# Fitting a minibinder to a Marinomonas receiver domain

The surface this binder covers is a stretch of helix with small and hydrophobic side chains set among lysines, together with nearby loops. It belongs to a response regulator receiver domain-containing protein from Marinomonas.

Target sequence: MTLRILLVDDSKVSRLALSKALRKIDETLDISEAASADAAEQYLETTTVDCVLIDYNMPDRNGLELAEALFLSHPAIKKTLVTANIQDTLRERALSMGVGFIAKPAKPEELAAVLGA

Starting binder, 73 residues: MPSREERRREMIRKTREFIRLVERASEEELRRLALEVFPDDPFMKQLLLEVIAEGDKRELREYLEAYLEELEA

Computed backbone of the complex, before any changes:
């Protein structure tokens, strides 16, 4: 069974780095990308995924606002922030919502945990 | 104070020069370049230093090219 992952981040370098790190763990992953919160929601209107990895700092809506919206529309999707924003208050907010938290750049063991390894 | 556009053009120049040096610079020189080009970008510094330590010059070039593409967009 192939896991379906959506990467939500407005930085091409960040998405590339995360995609490469994920494929080193499991080269069979079905990885899709969205450059904004709106693009992510549009993608999810017609497609489902198992996990979303979301950057906090995005224009318009931040990653936690997107995660909140997705809890209402797609409650079964596992949600994790992967962000350079390492403020304790952000981490605490994410975890209190049931959203995982990984500091960029994501380490292999952290990504494996998200994938359920 | 350099303008936003002047800073962007300077970053393009520095990133292109870094890309030109990937294949022939030593590991120590590449580490120095990562710190010099990205002094205020902890994510890029950590990412590039890890790739440099692994010796994966193809991956290093790919990240620098992706960064450059976004600057030029």
């Amino acid at each position: 069974m192939t896991l379906r992952i959506l990467l939500v981040d407005d930085s091409k370098v960040s998405r590339l780095a995360l995609s490469k790190a994920l494929r080193k763990i499991d080269e069979t992953l079905d990885i899709s990308e969205a450059a904004s919160a709106d693009a992510a929601e549009q993608y999810l209107e017609t497609t489902t995924v198992d996990c979303v990895l979301i950057d906090y700092n995005m224009p318009d809506r931040n990653g936690l606002e997107l995660a909140e919206a997705l809890f209402l529309s797609h409650p079964a999707i596992k949600k994790t922030l992967v962000t350079a924003n390492i403020q304790d208050t952000l981490r605490e907010r994410a975890l209190s919502m049931g959203v995982g938290f990984i500091a960029k750049p994501a380490k292999p063991e952290e990504l494996a945990a998200v994938l359920g390894a | 104070m350099p303008s936003r556009e002047e800073r962007r053009r300077e970053m393009i120049r520095k990133t292109r020069e870094f890309i030109r040096l990937v294949e022939r610079a030593s590991e120590e020189e590449l580490r120095r370049l990562a710190l010099e080009v990205f002094p205020d970008d902890p994510f890029m510094k950590q990412l590039l230093l890890e790739v440099i330590a692994e010796g994966d010059k193809r991956e290093l070039r790919e990240y620098l090219e992706a960064y450059l593409e976004e600057l030029e967009a």

All structures and binding changes here are a computational model's predictions, not experimental observations. Each design makes swaps in the parent sequence, the best binder so far, and is compared with it. The binder meets the target through its helices 3 and 4.

## Along helix 3

Binder Pro42 has no steady target contact. What does Pro42→Arg do?

Prediction: The swap is computed to be favorable and joins the parent sequence. Arg42 hydrogen-bonds to the backbone of target Ala84 and rests against Ile86, probably because its length brings that loop within reach.

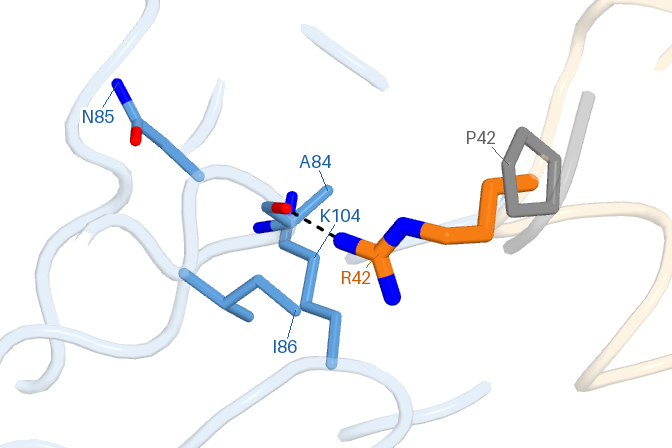
Pro42→Arg near target Ala84, Ile86 and Lys104, with the old side chain gray, the new one orange and target residues blue. Each close-up shows one of several predicted models, with close polar atoms joined by dashes; the text follows the consensus of the predictions, so the two can differ.

Binder Leu48 also lacks a steady target contact. Does Leu48→Ala matter?

Prediction: The modelled interaction is about the same, and Leu48 stays. Alanine makes no lasting contact either, though binder Glu70 gains a hydrogen bond to target Ser11.

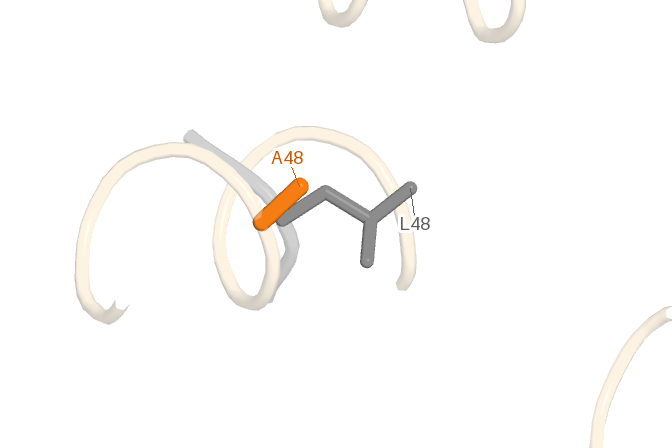
Leu48→Ala, with no target residue close enough to draw.

## Around the target's Lys20

Binder Glu54 grazes target Lys24, while Glu62 on helix 4 forms a salt bridge with Lys20. How do Glu54→Arg and Glu62→Asp fare together?

Prediction: Predicted affinity rises, and both swaps are carried forward. Asp62 keeps the bridge and also packs against Lys20, and binder Glu59 gains a bridge to Lys24. These gains may outweigh placing Arg54 near the like-charged Lys24, but neither swap can be credited alone.

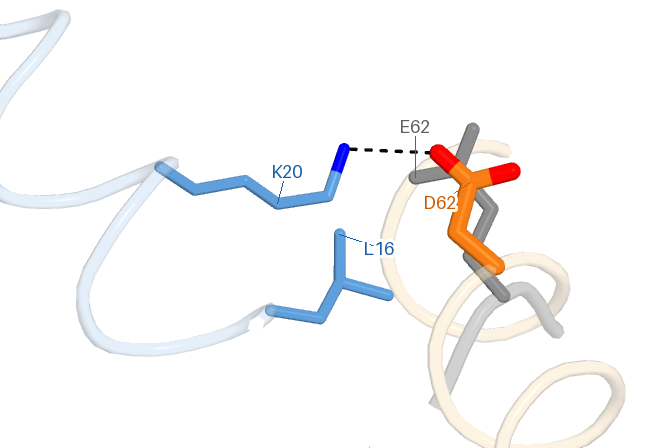
Glu62→Asp beside target Leu16 and Lys20.

Binder Tyr63, on helix 4, lies across target Val13, Leu16, Ala17 and Lys20. What follows from Tyr63→Glu?

Prediction: The design comes out far behind, with no reliable modelled placement on the target. A carboxylate probably suits this largely nonpolar patch poorly, even with a lysine at its edge.

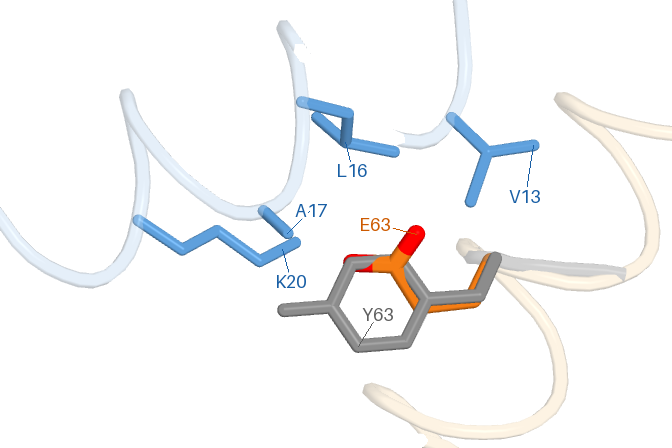
Tyr63→Glu laid onto the parent's pose, with target Val13, Leu16, Ala17 and Lys20.

What about Tyr63→Thr, a small, uncharged residue on the same patch?

Prediction: The modelled interaction gets much weaker. Thr63 only brushes target Val13 and Leu16, and appears too short to cover the patch. Binder Met44 loses contact with Val13, although Glu70 gains a hydrogen bond to that residue's backbone.

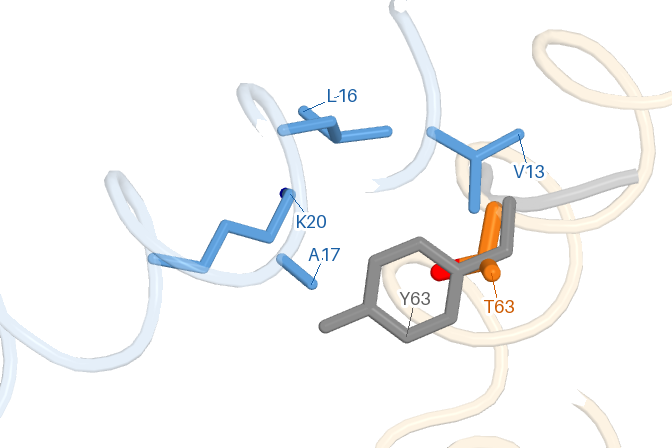
Tyr63→Thr facing target Val13, Leu16, Ala17 and Lys20.

How does Tyr63→His, another aromatic ring, compare?

Prediction: Predicted affinity falls sharply, so Tyr63 remains. Histidine covers target Leu16 and Ala17 but misses Val13 and Lys20. All three replacements suggest a need for a large, mostly hydrophobic ring.

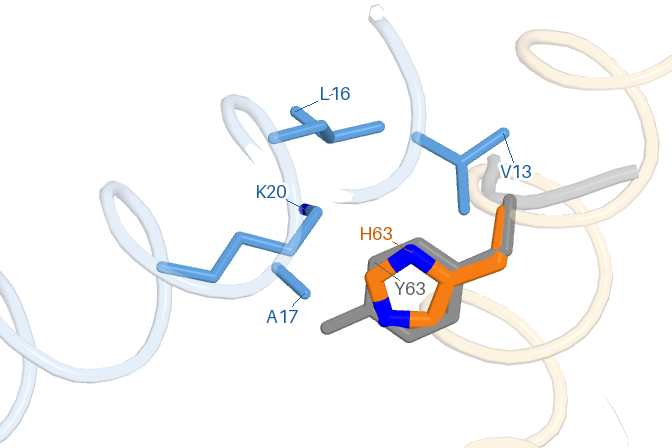
Tyr63→His facing target Val13, Leu16, Ala17 and Lys20.

## The rim of the interface

On helix 3, binder Gln46 rests on target Pro105 and Arg54 sits near Lys24. What happens with Gln46→Asn plus Arg54→Asp?

Prediction: The pair is computed to be unfavorable and is dropped. Asn46 still meets Pro105, while Asp54 finds no steady partner. The contacts do not explain why removing a like-charge pairing fails to help.

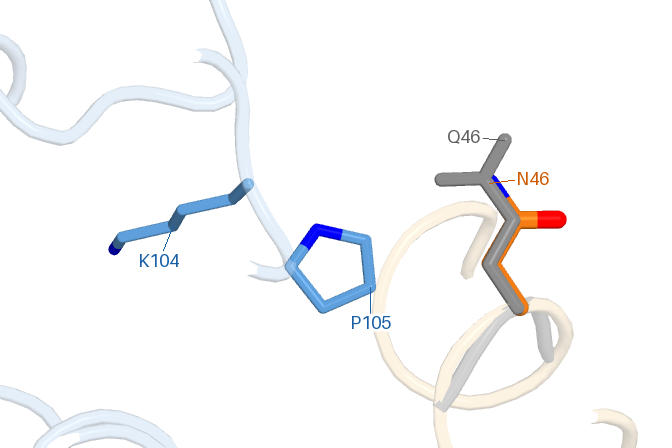
Gln46→Asn near target Lys104 and Pro105.

Binder Glu69, on helix 4, forms a salt bridge with target Lys12. Where does Glu69→Lys lead?

Prediction: This design comes out behind, and Glu69 stays. Lys69 holds no target contact, so the lost charge pairing is the likely cost.

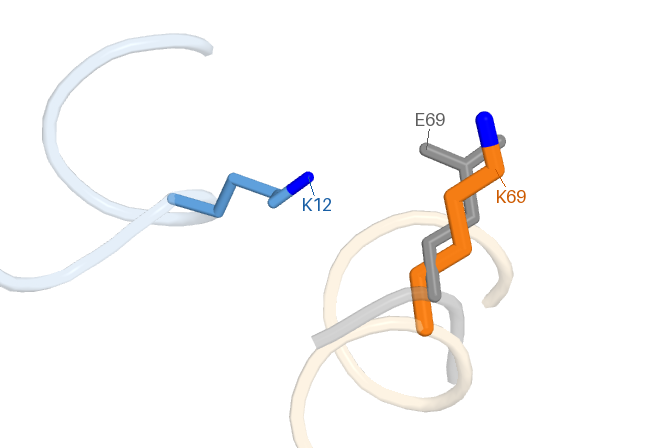
Glu69→Lys near target Lys12.

Binder Glu59 lies against target Lys20 and bridges to Lys24. What is the effect of Glu59→Gln, similar in shape but neutral?

Prediction: The swap is computed to be strongly unfavorable and is discarded. Gln59 still touches Lys20, but the bridge disappears and binder Tyr63 loses its Lys20 contact. Shape alone seems insufficient here.

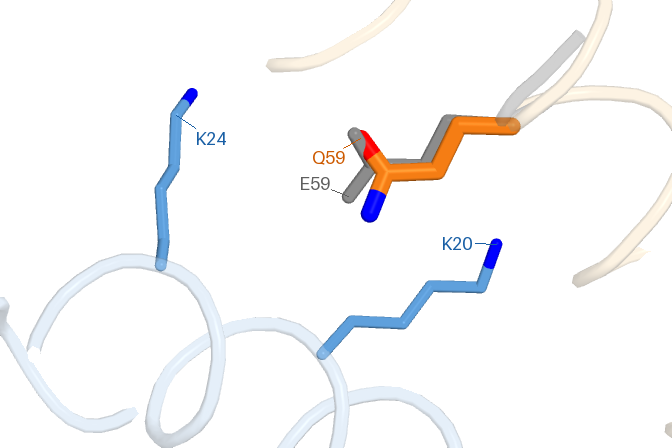
Glu59→Gln beside target Lys20 and Lys24.

And Glu59→Asp, which keeps the charge on a shorter side chain?

Prediction: Predicted affinity is essentially unchanged, and the parent keeps Glu59. Asp59 packs against target Lys20 and bridges to it instead of Lys24, suggesting that either lysine can serve.

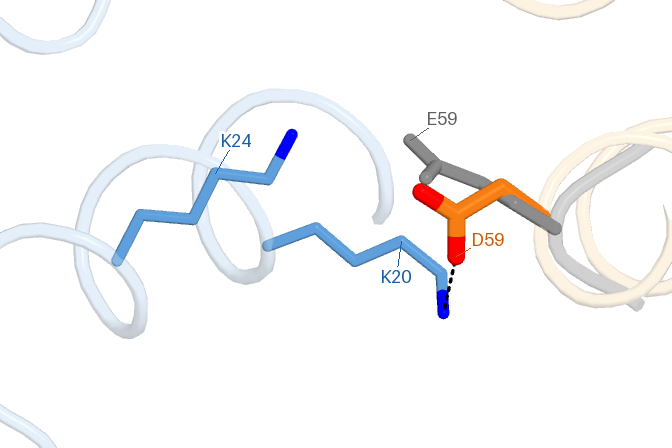
Glu59→Asp beside target Lys20 and Lys24.

## From the target's Ser11 to Ala17

Binder Glu70, on helix 4, contacts target Ser11 and Lys12 and hydrogen-bonds to the Lys12 backbone. What does Glu70→Phe bring?

Prediction: The design falls far behind, and the model cannot place it confidently. Phenylalanine's ring cannot make that hydrogen bond and may be too bulky for this polar spot. Glu70 is retained.

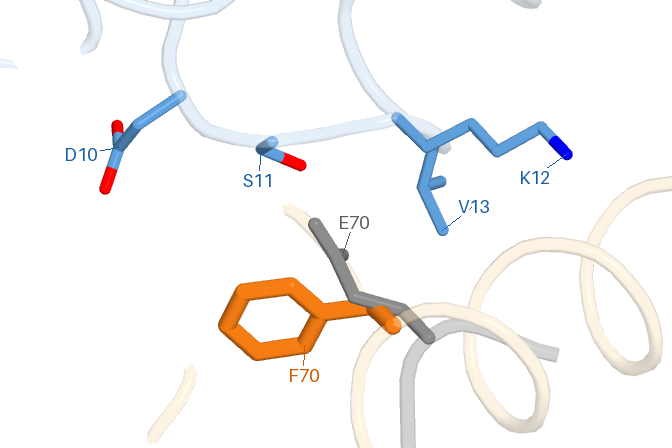
Glu70→Phe near target Asp10, Ser11, Lys12 and Val13.

On helix 3, binder Met44 touches target Val13, and Leu47 touches Ala17. How do Met44→Val and Leu47→Val perform?

Prediction: The modelled interaction gets far weaker, and neither swap is kept. Val44 still meets Val13, but Val47 hardly reaches Ala17. Helix 4 also loses Glu59's bridge to target Lys24, Asp62's packing against Lys20 and Ala66's contact with Val13. The shorter, branched side chains may together unsettle the fit.

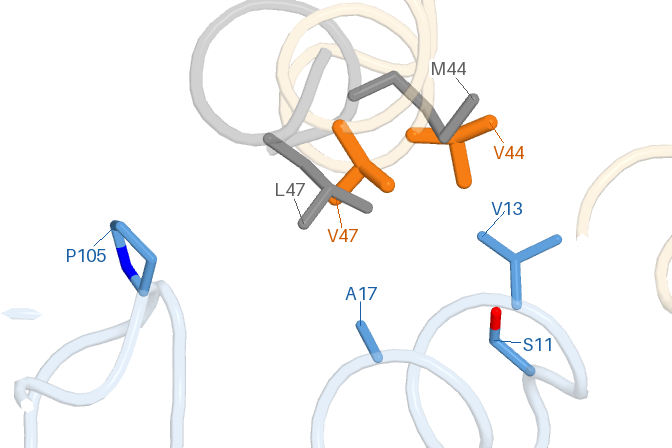
Met44→Val and Leu47→Val with target Ser11, Val13, Ala17 and Pro105.

In the parent, binder Arg42 now only skims target Ala84, and Leu47 rests on Ala17. What comes of Arg42→Ser with Leu47→Lys?

Prediction: Predicted affinity drops steeply, no dependable bound arrangement emerges, and the pair is set aside. Lysine may be poorly tolerated against nonpolar Ala17, but losing the arginine could also contribute.

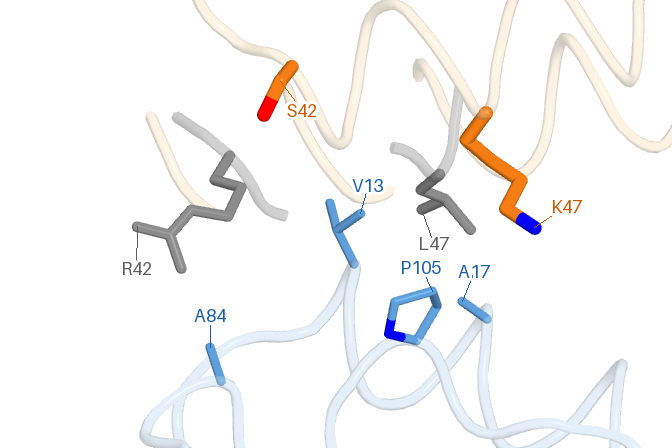
Arg42→Ser and Leu47→Lys with target Val13, Ala17, Ala84 and Pro105.

Binder Ala66, on helix 4, sits against target Val13. Does Ala66→Gly make a difference?

Prediction: The swap is computed to be highly unfavorable, so Ala66 stays. Gly66 scarcely contacts Val13, though binder Glu69 gains packing against target Lys12. Removing the methyl group probably leaves a gap, and glycine can also loosen a helix.

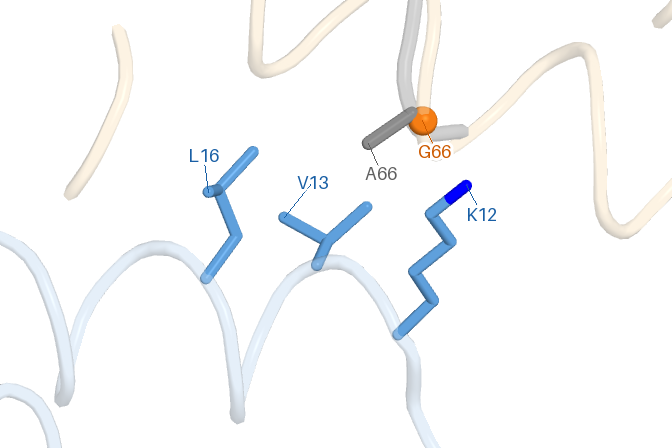
Ala66→Gly near target Lys12, Val13 and Leu16.

Binder Glu70 still contacts target Ser11 and Lys12, with its hydrogen bond to the Lys12 backbone. What changes with Glu70→Asp?

Prediction: The design comes out ahead and becomes the parent sequence. Asp70 keeps those contacts and adds hydrogen bonds to Ser11 and the Val13 backbone. The shorter carboxylate seems well placed to cap the start of the target's helix, where backbone NH groups are exposed. The gain comes despite binder Glu59 losing its Lys24 bridge and Asp62 its packing against Lys20.

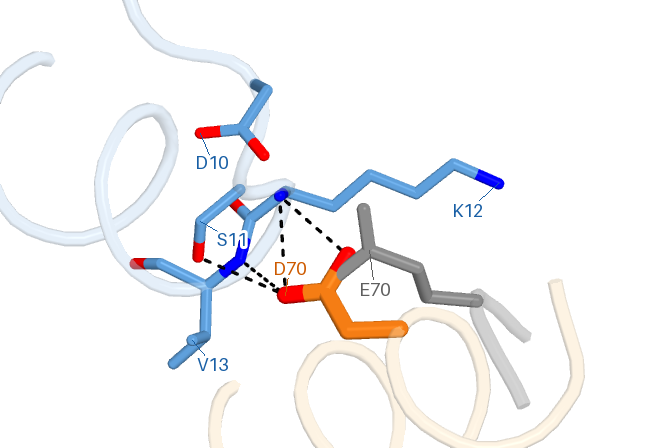
Glu70→Asp near target Asp10, Ser11, Lys12 and Val13.

## Beside the target's Pro105 and Lys20

Binder Gln46 leans on target Pro105. What does Gln46→Asn do by itself?

Prediction: The modelled interaction holds about level, and Gln46 stays. Asn46 keeps the Pro105 contact. This points to Arg54→Asp as the cost in the earlier pair, though the parent has since changed.

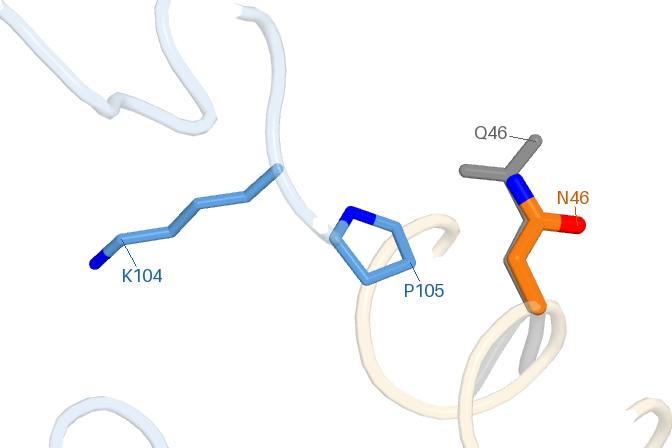
Gln46→Asn alone, near target Lys104 and Pro105.

Binder Glu59 now packs against target Lys20 without a salt bridge. How does Glu59→Arg fare?

Prediction: Predicted affinity falls a long way, and Glu59 stays. Arg59 also lies against Lys20, bringing two positive charges together. Binder Asp62 loses its bridge to that lysine and Tyr63 its contact, so repulsion probably disturbs the whole cluster.

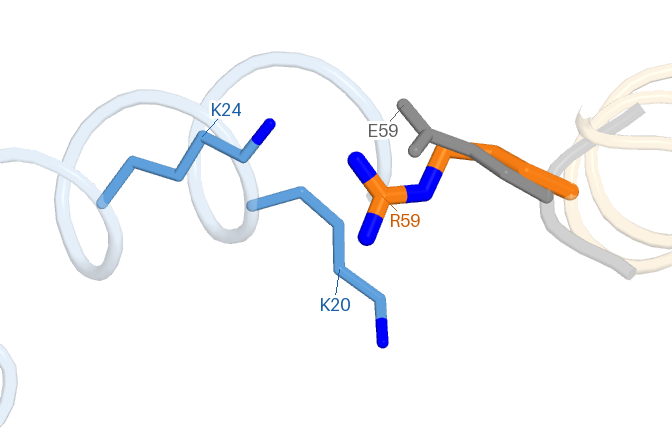
Glu59→Arg beside target Lys20 and Lys24.

## What this target wants

The best design carries Pro42→Arg, Glu54→Arg, Glu62→Asp and Glu70→Asp. It comes out far ahead of the start in the prediction, with a confidently modelled interface.

Final sequence: MPSREERRREMIRKTREFIRLVERASEEELRRLALEVFPDDRFMKQLLLEVIARGDKRELRDYLEAYLEDLEA

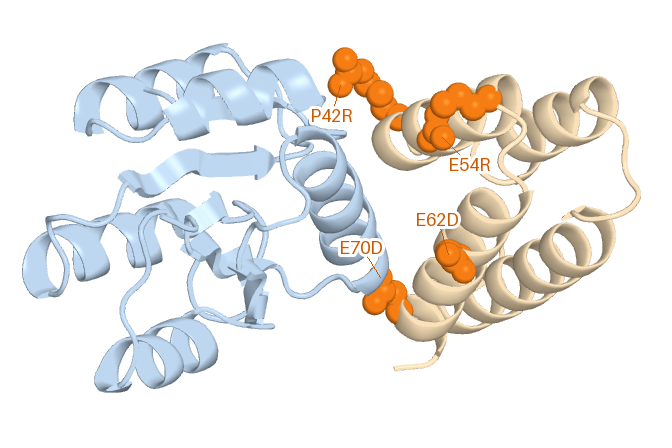
The final complex, with the target pale blue, the binder pale orange and side chains that differ from the start as orange spheres.

The predictions favor a hydrophobic center over target Val13, Leu16 and Ala17: binder Tyr63's broad ring, Ala66's methyl group, and Met44 and Leu47, which were changed only in paired swaps. Binder Tyr67 on target Val13 and Phe43 on Ser14, Lys104 and Pro105 add packing but were never varied.

Around that center, they favor acids facing the target's lysines: binder Glu59 or Asp59 and Asp62 near Lys20, and Glu69 near Lys12. Binder position 70 does best with a short acid that hydrogen-bonds at the start of the target's helix, and Arg42 helps by reaching target Ile86. Binder positions 46 and 48 tolerate the smaller residues tried, while the apparent preference for arginine at 54 remains unexplained.

The predictions argue against shrinking the central side chains or giving them a charge, putting a bulky ring at binder position 70, removing the negative charge at 59, or reversing it at 59 or 69.